Engineer: The target is a ribbon-helix-helix protein CopG domain-containing protein from Hyphomicrobiales, and the sequence may be one domain of it.
Target sequence: MTTKNKRGRGRPTVDSERVDTRLSRDILDGLDAYSATQEDEPGRAEAVRRIVRDWLSRRGYLKSGK
Starting binder sequence: SEEEEEEAEIEAAVAELAKLYGKLSDEDRKNFDNFIDALGDGSEDDVEKHLRNASDRARQAMRALLRFLRLVLKRIKKELKKKAAQ

Backbone model:
């Protein structure tokens, strides 16, 4: 038996024409700032992967792995 | 504290990303890799296209990546701002 509550509101009331692109720009600026702190100045794609791995490795998620 | 809350959010976001990425098929992982390249290249239109065209699982992983990056990079930008103001 499946009983579903009504979903929340699915329609935004504000039309943000540049919200999606703004999110990407914020990230690009941050990646450039991060790479500038690195001695080897990684490219943005490498910076993304390094940040993800650094956070997982610091917590031991990668090593304790499954 | 504010620092503890930020760290907890970042940890939750990266854990969510790892979980979602681990469930991706080979095809979805290829699309995820292309998404990272589009993001790094700075092609805003391509980033949006990858999000729209992705499978539900790949899109959720892409969104989880963006959320994680936004949180961690916001913290990095704050620290660099404090240094520049000194």
């Amino acid at each position: 038996m499946t009983t579903k509550n009504k979903r929340g509101r699915g329609r935004p009331t504000v039309d943000s024409e540049r919200v999606d692109t703004r999110l990407s720009r914020d990230i690009l600026d941050g990646l450039d700032a991060y790479s500038a702190t690195q001695e080897d100045e990684p490219g943005r794609a490498e910076a993304v992967r390094r940040i993800v791995r650094d956070w997982l490795s610091r917590r031991g998620y990668l090593k304790s792995g499954k | 504290s504010e620092e503890e809350e930020e760290e907890a959010e970042i940890e939750a976001a990266v854990a969510e990303l790892a979980k979602l990425y681990g469930k991706l098929s080979d095809e979805d992982r290829k699309n995820f890799d292309n998404f990272i390249d589009a993001l790094g290249d700075g092609s805003e239109d391509d980033v949006e296209k990858h999000l729209r065209n992705a499978s539900d699982r790949a899109r959720q992983a892409m969104r989880a990546l963006l959320r994680f990056l936004r949180l961690v990079l916001k913290r990095i930008k704050k620290e660099l701002k404090k240094k520049a103001a000194q």

Analyst: Every structure and every verdict on binding here is computed, not measured.

Engineer: Does asparagine in place of Glu48, on the binder's helix 3, together with methionine in place of Arg63, on helix 4, make this binder stickier to the target?

Analyst: Yes, it is predicted to be stickier. Glu48 and Arg63 have no steady contact with the target. Asn48 rests on the target's Arg18 and Val19, and its side chain hydrogen-bonds to the backbone of Val19, while Met63 sits against the target's Glu17. Nearby, the binder's Glu44 gives up a salt bridge with the target's Arg25 and bonds to Thr21 instead. A small, neutral, polar side chain probably suits an exposed backbone, but the pair can't be separated. Both replacements carry forward.

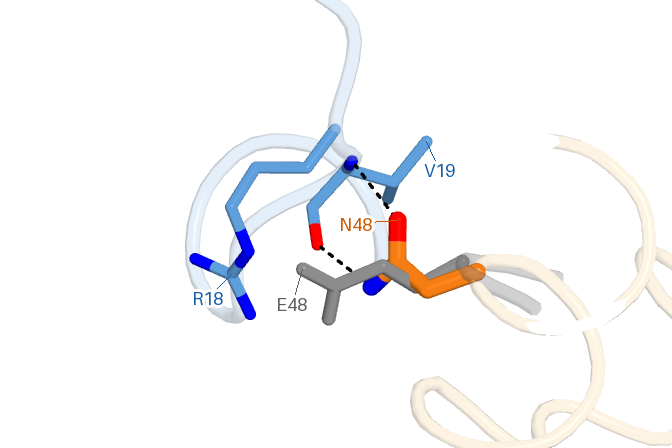
Asparagine in place of Glu48, near the target's Arg18 and Val19, with the old side chain in gray, the new one in orange and the target's residues in blue. Throughout, dashed lines are the polar contacts of just the one model drawn; a bond that most other predictions lack is treated as absent in the text.

Engineer: What happens to binding when the running best also carries glycine in place of Ala18, on helix 1, and leucine in place of Met63?

Analyst: Binding probably stays level. Ala18 packs against the target's Tyr61, whereas Gly18 only brushes Leu56. Leu63 keeps the contact with the target's Glu17. Glycine has no side chain to pack with, so something is given up at 18, but the loss is presumably small or offset. The running best stays as it was.

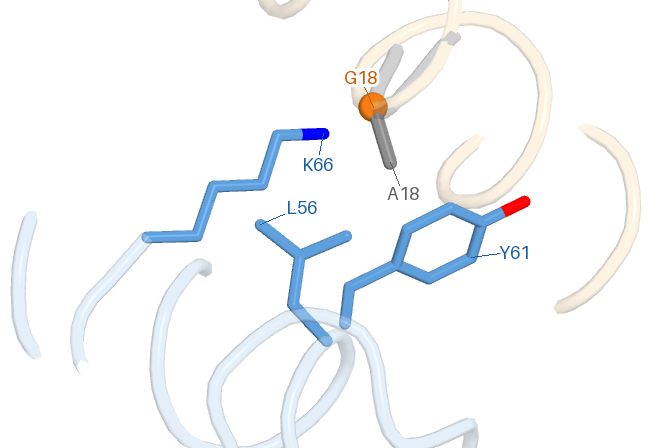
Glycine in place of Ala18, with the target's Leu56, Tyr61 and Lys66.

Engineer: How does valine in place of Glu44, on helix 3, look for binding, combined with arginine in place of Gln60, on helix 4?

Analyst: Promising: binding is predicted to improve. Glu44 touches the target's Asp20 and Thr21 and hydrogen-bonds to Thr21. Val44 keeps the packing and loses the hydrogen bonds. Position 60 has no steady contact before or after. The likely benefit is removing a negative charge from beside the target's Asp20, though Arg60 can't be ruled out as a contributor. Both replacements join the running best.

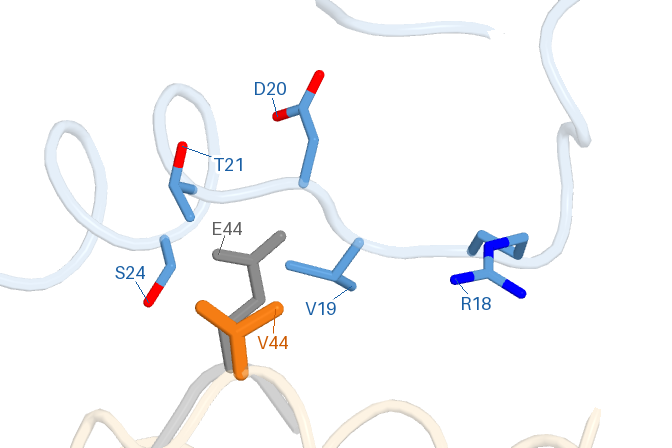
Valine in place of Glu44, with target residues including Asp20 and Thr21.

Engineer: Does valine in place of Phe68, with serine in place of Leu80, reduce binding to the target? Both positions are on helix 4.

Analyst: Yes, the prediction is that it reduces it. Phe68 lies against the target's Ile51, Val52 and Trp55, and Leu80 against Ala33 and Thr37. Val68 and Ser80 hold none of those contacts. Elsewhere, the binder's Asp33 loses its salt bridge with the target's Arg49. Valine is smaller than phenylalanine, and serine is smaller and more polar than leucine, so both probably fill this greasy surface poorly. Neither is tested alone, and neither is kept.

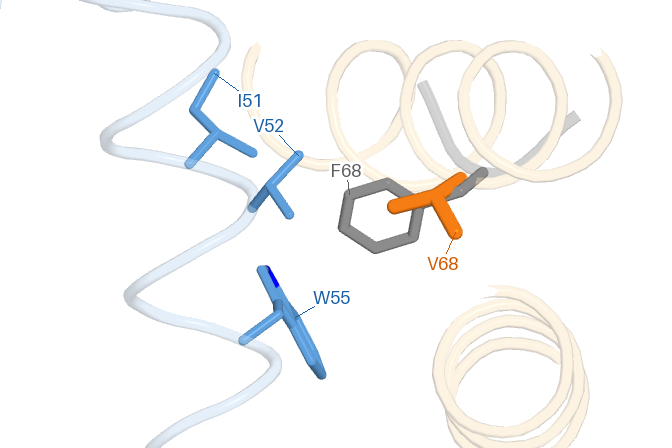
Valine in place of Phe68, with the target's Ile51, Val52 and Trp55.

Engineer: Does threonine in place of Ser55, in a loop, plus glutamine in place of Arg70, on helix 4, make the binder stickier?

Analyst: No, it should be about equally sticky. Position 55 has no steady contact with either residue. Arg70 packs on the target's Leu23, and so does Gln70. A positive charge is probably not essential beside an uncharged leucine. The running best is unchanged.

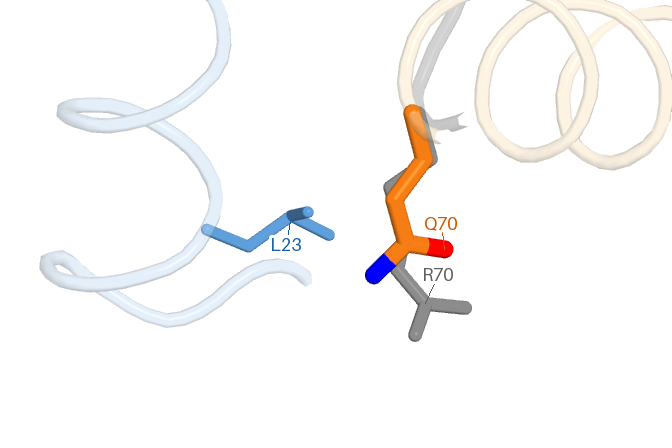
Glutamine in place of Arg70, with the target's Leu23.

Engineer: What happens to binding with leucine in place of Val14, on helix 1, and threonine in place of Val72, on helix 4?

Analyst: Binding probably deteriorates. Leu14 still covers the target's Trp55 and Leu56, as Val14 does. Thr72 stays on Trp55 but loses Ile51. Around them, the binder's Glu11 comes away from Trp55 and its Ala15 from Tyr61. Threonine is more polar than valine, which may suit Ile51 less well, but the drop belongs to the pair. This variant is dropped.

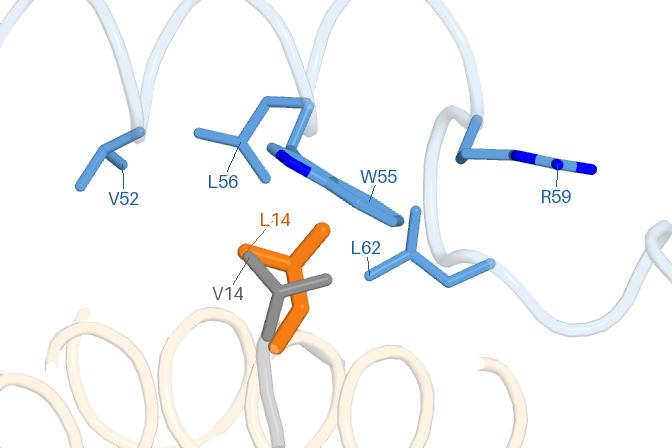
Leucine in place of Val14, with target residues including Trp55 and Leu56.

Engineer: How does phenylalanine in place of Val72 look for binding, alongside alanine in place of Arg75, also on helix 4?

Analyst: Unremarkable, with predicted binding unchanged. Phe72 keeps the target's Ile51 and Trp55 and adds Tyr34. Ala75 gives up only a faint touch on Trp55. Against that, the binder's Glu7 loses Trp55 and its Ile76 loses Tyr34. The larger ring reaches further, but the losses nearby may cancel the gain. Neither replacement is carried forward.

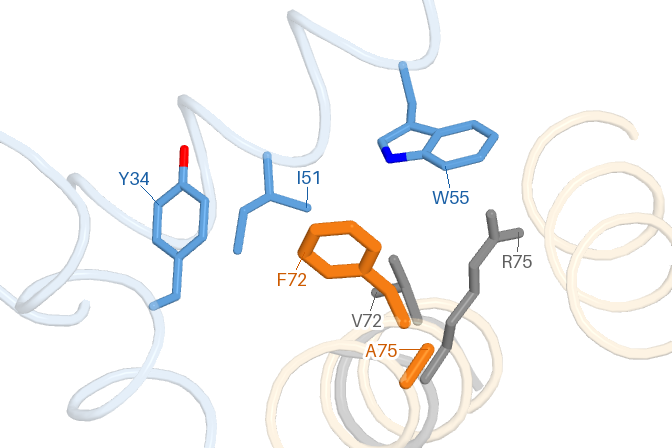
Phenylalanine in place of Val72 and alanine in place of Arg75, with the target's Tyr34, Ile51 and Trp55.

Engineer: Does valine in place of Ile10, with glutamine in place of Glu11, reduce binding? Both are on helix 1.

Analyst: No, binding is expected to hold. Val10 stays against the target's Trp55, as Ile10 does. Gln11 also keeps Trp55 but loses Arg59, including the salt bridge Glu11 makes with it. Glutamine is uncharged, so that bridge cannot form. Its loss is either cheap here or masked by the other replacement. The running best stands.

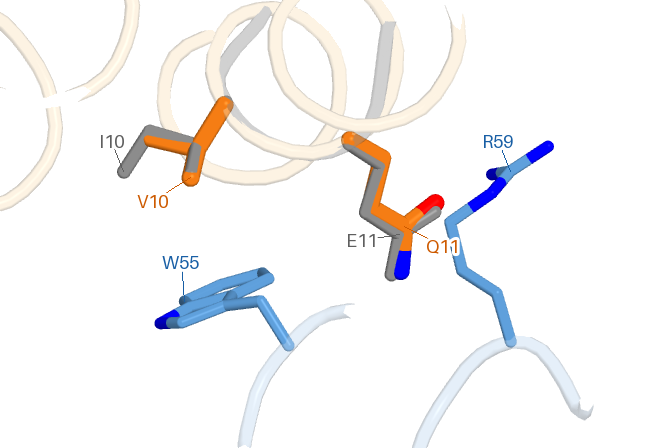
Valine in place of Ile10 and glutamine in place of Glu11, with the target's Trp55 and Arg59.

Engineer: Does alanine in place of Gly40, on helix 2, with tyrosine in place of Val47, on helix 3, make the binder stickier?

Analyst: No, it is predicted to be less sticky. Ala40 firms up a faint contact with the target's Arg44 and Ala45. Tyr47 leaves Val19, which Val47 packs against, for Ser24 and a hydrogen bond from its side chain to the backbone of Asp20. Meanwhile the binder's Asn48 loses its packing and hydrogen bond at Val19. Tyrosine's bulk may be what disturbs Asn48, though the two replacements can't be told apart. Neither is kept.

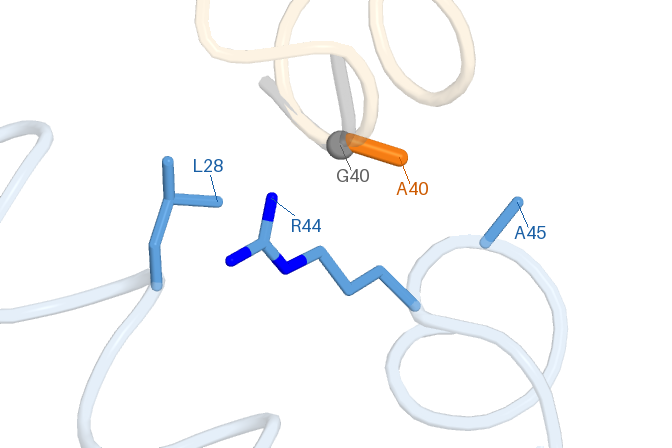
Alanine in place of Gly40, with the target's Leu28, Arg44 and Ala45.

Engineer: What happens to binding when the running best carries threonine in place of Ile10 and nothing else new?

Analyst: Binding probably improves, and this time a single replacement accounts for it. Thr10 still packs on the target's Trp55, so the contact at position 10 doesn't explain the gain. The neighbors do shift: the binder's Val14 trades Trp55 for Arg59 and Tyr61, and Ala18 gains Leu56, while Glu7 and Glu11 leave Trp55. Threonine is more polar than isoleucine, and that may help on the rim of the interface, but this is a tentative reading. Thr10 joins the running best.

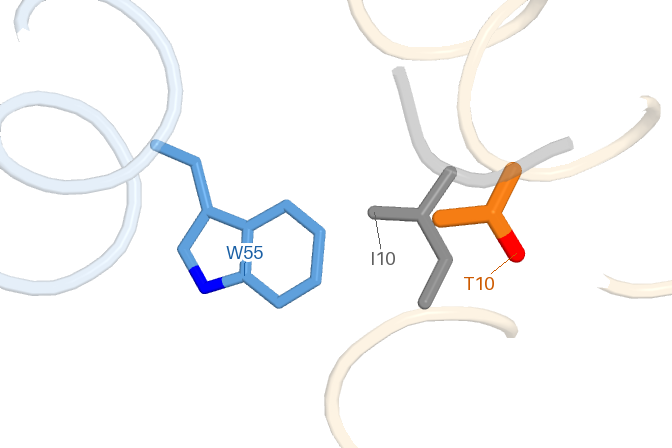
Threonine in place of Ile10, with the target's Trp55.

Engineer: How does phenylalanine in place of Val72 look on this new background, now paired with arginine in place of Lys77, further along helix 4?

Analyst: Poor; binding is predicted to deteriorate by a large margin. Locally it looks richer: Phe72 adds the target's Tyr34 and Ile51 to Trp55, and Arg77 keeps Gly30 while its side chain hydrogen-bonds to the backbone of Asp26. Yet the binder's Val14 loses Tyr61, Ala18 loses Leu56 and Leu66 loses Val19. The contacts don't account for so large a fall. The running best is kept.

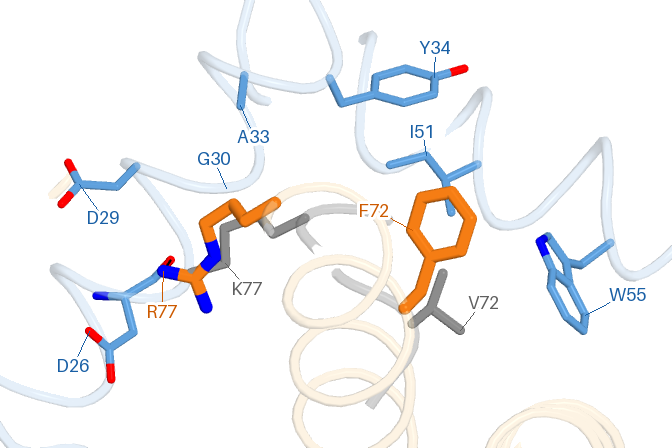
Phenylalanine in place of Val72 and arginine in place of Lys77, with target residues including Asp26, Gly30, Tyr34 and Trp55.

Engineer: Does proline in place of Glu3, with glycine in place of Val14, reduce binding? Both are on helix 1.

Analyst: Yes, it probably reduces it. Position 3 has no steady contact either way. Val14 packs on the target's Leu56, Arg59 and Tyr61, and Gly14 merely grazes Leu56. The binder's Leu66 also loses Val19, and its Phe68 loses Ile51. The missing side chain at 14 is the likelier cause, but Pro3 is not excluded. Neither replacement stays.

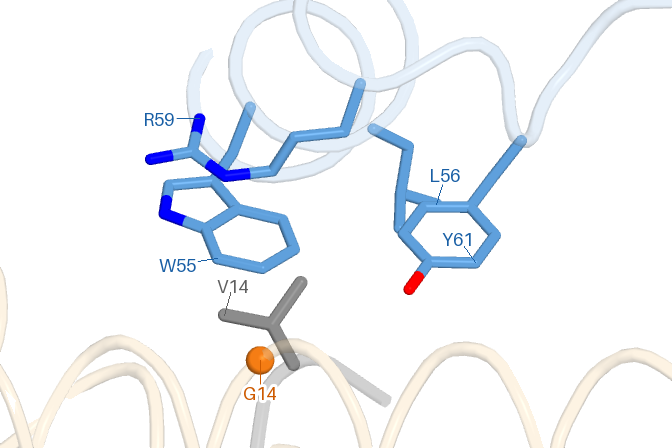
Glycine in place of Val14, with the target's Trp55, Leu56, Arg59 and Tyr61.

Engineer: Does the same glycine in place of Val14 make the binder stickier if its partner is lysine in place of Glu9, also on helix 1?

Analyst: No, the prediction is again less sticky. Position 9 has no steady contact before or after. Gly14 has only faint touches on the target's Trp55 and Leu56, and the binder's Leu66 and Phe68 again lose Val19 and Ile51. With a different partner giving a similar result, suspicion falls more heavily on the lost valine side chain. The running best remains.

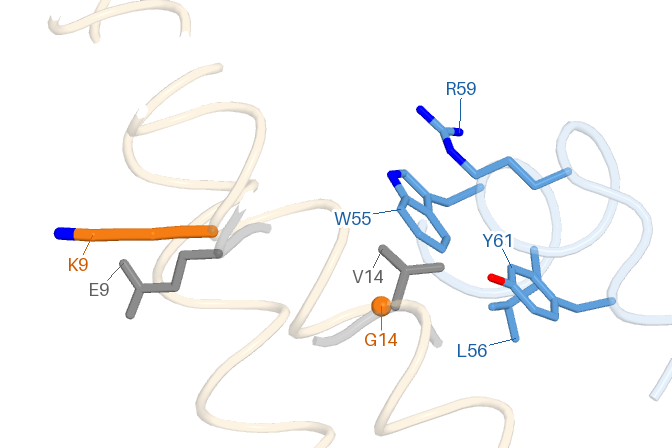
Glycine in place of Val14 and lysine in place of Glu9, with the target's Trp55, Leu56, Arg59 and Tyr61.

Engineer: What happens to binding with tyrosine in place of both Phe68 and Leu69, neighbors on helix 4?

Analyst: Binding probably deteriorates badly. Phe68 covers the target's Ile51, Val52 and Trp55, and Leu69 sits on Val48. With both tyrosines, the model places the binder too uncertainly for any new contacts to be read. Tyrosine's polar hydroxyl is probably unwelcome against such greasy residues, but which position does the harm is unknown. Both are discarded.

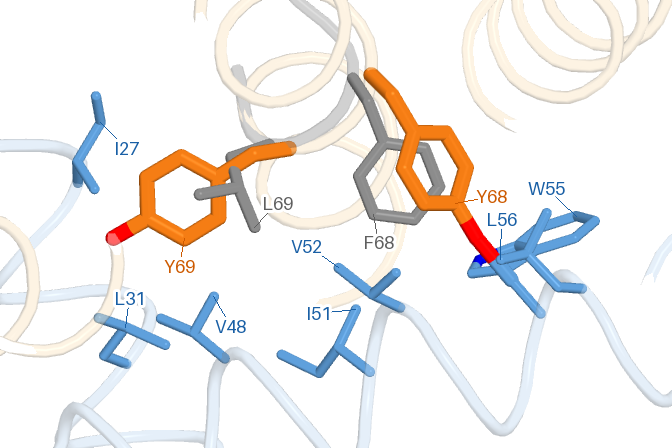
Tyrosine in place of Phe68 and Leu69, with target residues including Val48, Ile51, Val52 and Trp55.

Engineer: How does tryptophan in place of Asn48 look for binding, together with methionine in place of Val72?

Analyst: Poor; a large loss of binding is predicted. Asn48 rests on the target's Arg18 and Val19 and bonds to the backbone of Val19. Trp48 gives that up and lies on Glu17, Asp20 and Thr21. Met72 keeps Trp55 and adds Ile51. Tryptophan is far bulkier than asparagine and now sits beside acidic residues, a plausible cause, though Met72 may share the blame. Asn48 and Val72 stay.

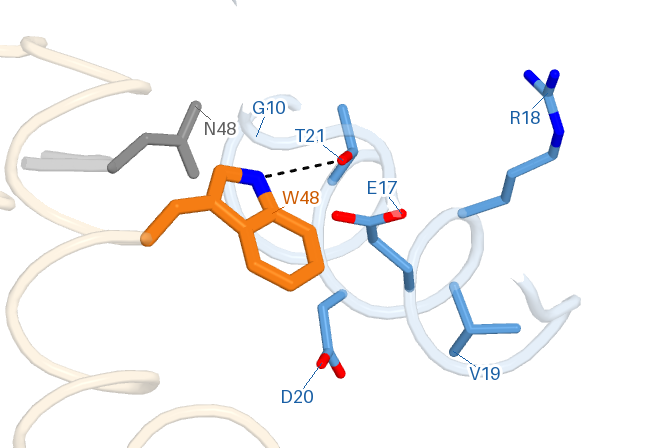
Tryptophan in place of Asn48, with target residues including Glu17, Arg18, Val19 and Asp20.

Engineer: Does arginine in place of Lys77, on its own, reduce binding to the target?

Analyst: Yes, it is expected to reduce it. Arg77 packs on the target's Gly30 just as Lys77 does, and the charge is the same, so its own contact offers no explanation. Arginine is bulkier, which may matter. Again the binder's Val14 loses Tyr61, Ala18 loses Leu56 and Leu66 loses Val19. Arg77 therefore probably contributes to the earlier fall alongside Phe72. Lys77 stays.

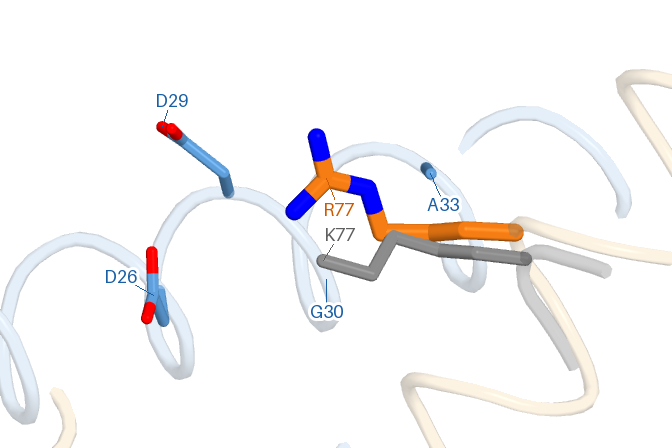
Arginine in place of Lys77, with the target's Asp26, Asp29, Gly30 and Ala33.

Engineer: Does alanine in place of Glu11, with phenylalanine in place of Leu65, on helix 4, make the binder stickier?

Analyst: No, it is predicted to be much less sticky. Ala11 loses the salt bridge with the target's Arg59 and barely grazes the surface. Phe65 keeps Val48 and adds Val52. The whole binder shifts, and Val14 trades Leu56, Arg59 and Tyr61 for Trp55. Phenylalanine's extra size may force that shift, but the lost charge at 11 could also matter. The running best is unchanged.

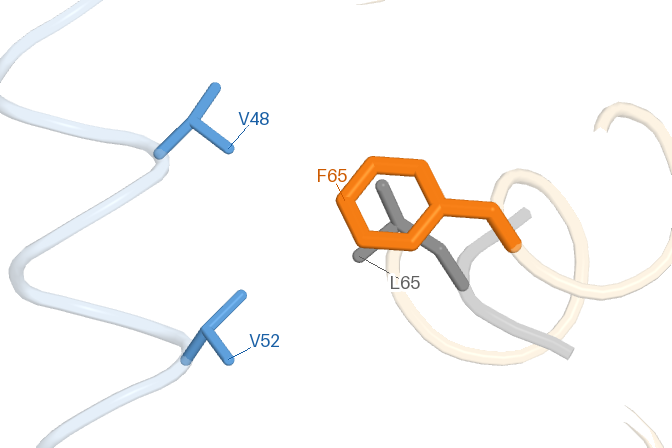
Phenylalanine in place of Leu65, with the target's Val48 and Val52.

Engineer: What happens to binding with phenylalanine in place of Ile76, on helix 4, as the sole replacement?

Analyst: Binding probably deteriorates sharply. Ile76 only skims the target's Tyr34 and Ile51, whereas Phe76 packs on Ala33, Tyr34 and Thr37. The added contacts clearly don't explain the fall. The larger ring may disturb the fit elsewhere: the binder's Val14 loses Arg59 and its Ala18 loses Leu56. Ile76 stays.

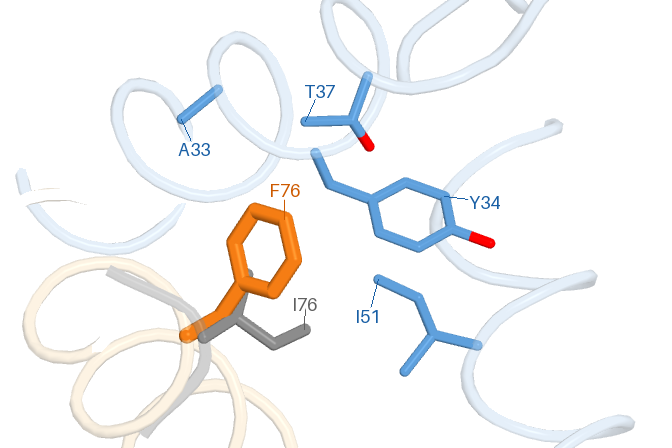
Phenylalanine in place of Ile76, with the target's Ala33, Tyr34, Thr37 and Ile51.

Engineer: Which design is the overall best?

Analyst: It is the one with Thr10, Val44, Asn48, Arg60 and Met63, predicted to bind far better than the starting design.
Final binder sequence: SEEEEEEAETEAAVAELAKLYGKLSDEDRKNFDNFIDALGDGSVDDVNKHLRNASDRARRAMMALLRFLRLVLKRIKKELKKKAAQ

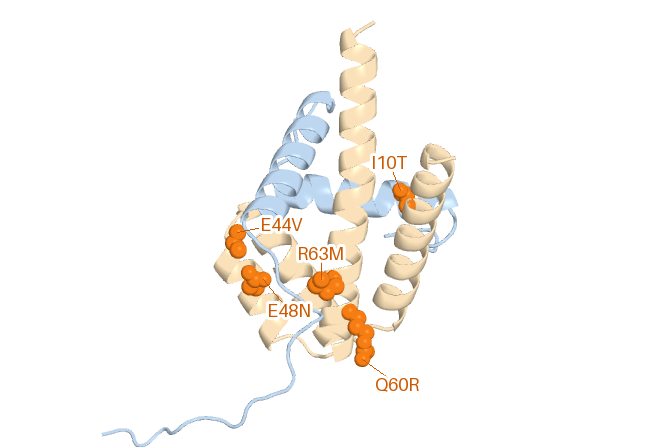
The whole final complex, with the target in pale blue, the binder in pale orange and the side chains that differ from the start as orange spheres.

Engineer: What does this target want from a binder?

Analyst: The predictions favor a greasy helix 4 against the target's Val48, Ile51, Val52 and Trp55. Phe68 and Leu69 are best left alone, since the variants that change them lose binding, though always alongside another replacement. At 72, valine is the safe choice: phenylalanine held level once, but other changes there came with losses. Isoleucine at 76 and lysine at 77 are better supported, because the larger side chains tested there fail on their own.

On helix 1, the predictions favor threonine at 10 and a valine-sized side chain at 14; glycine there loses out with either partner. Glu11 can pair with the target's Arg59, yet glutamine seems tolerated in one pairing.

Near the target's Glu17 to Thr21, they favor small, neutral side chains on helix 3: asparagine at 48 to reach the backbone of Val19, and valine at 44 beside Asp20. Methionine or leucine at 63 can cover Glu17. Bulky aromatics at 47 and 48 are best avoided, with the caveat that both were tested in pairs.

Above all, added contact is not a reliable guide: Phe76 touches more of the target and is still predicted to bind far worse.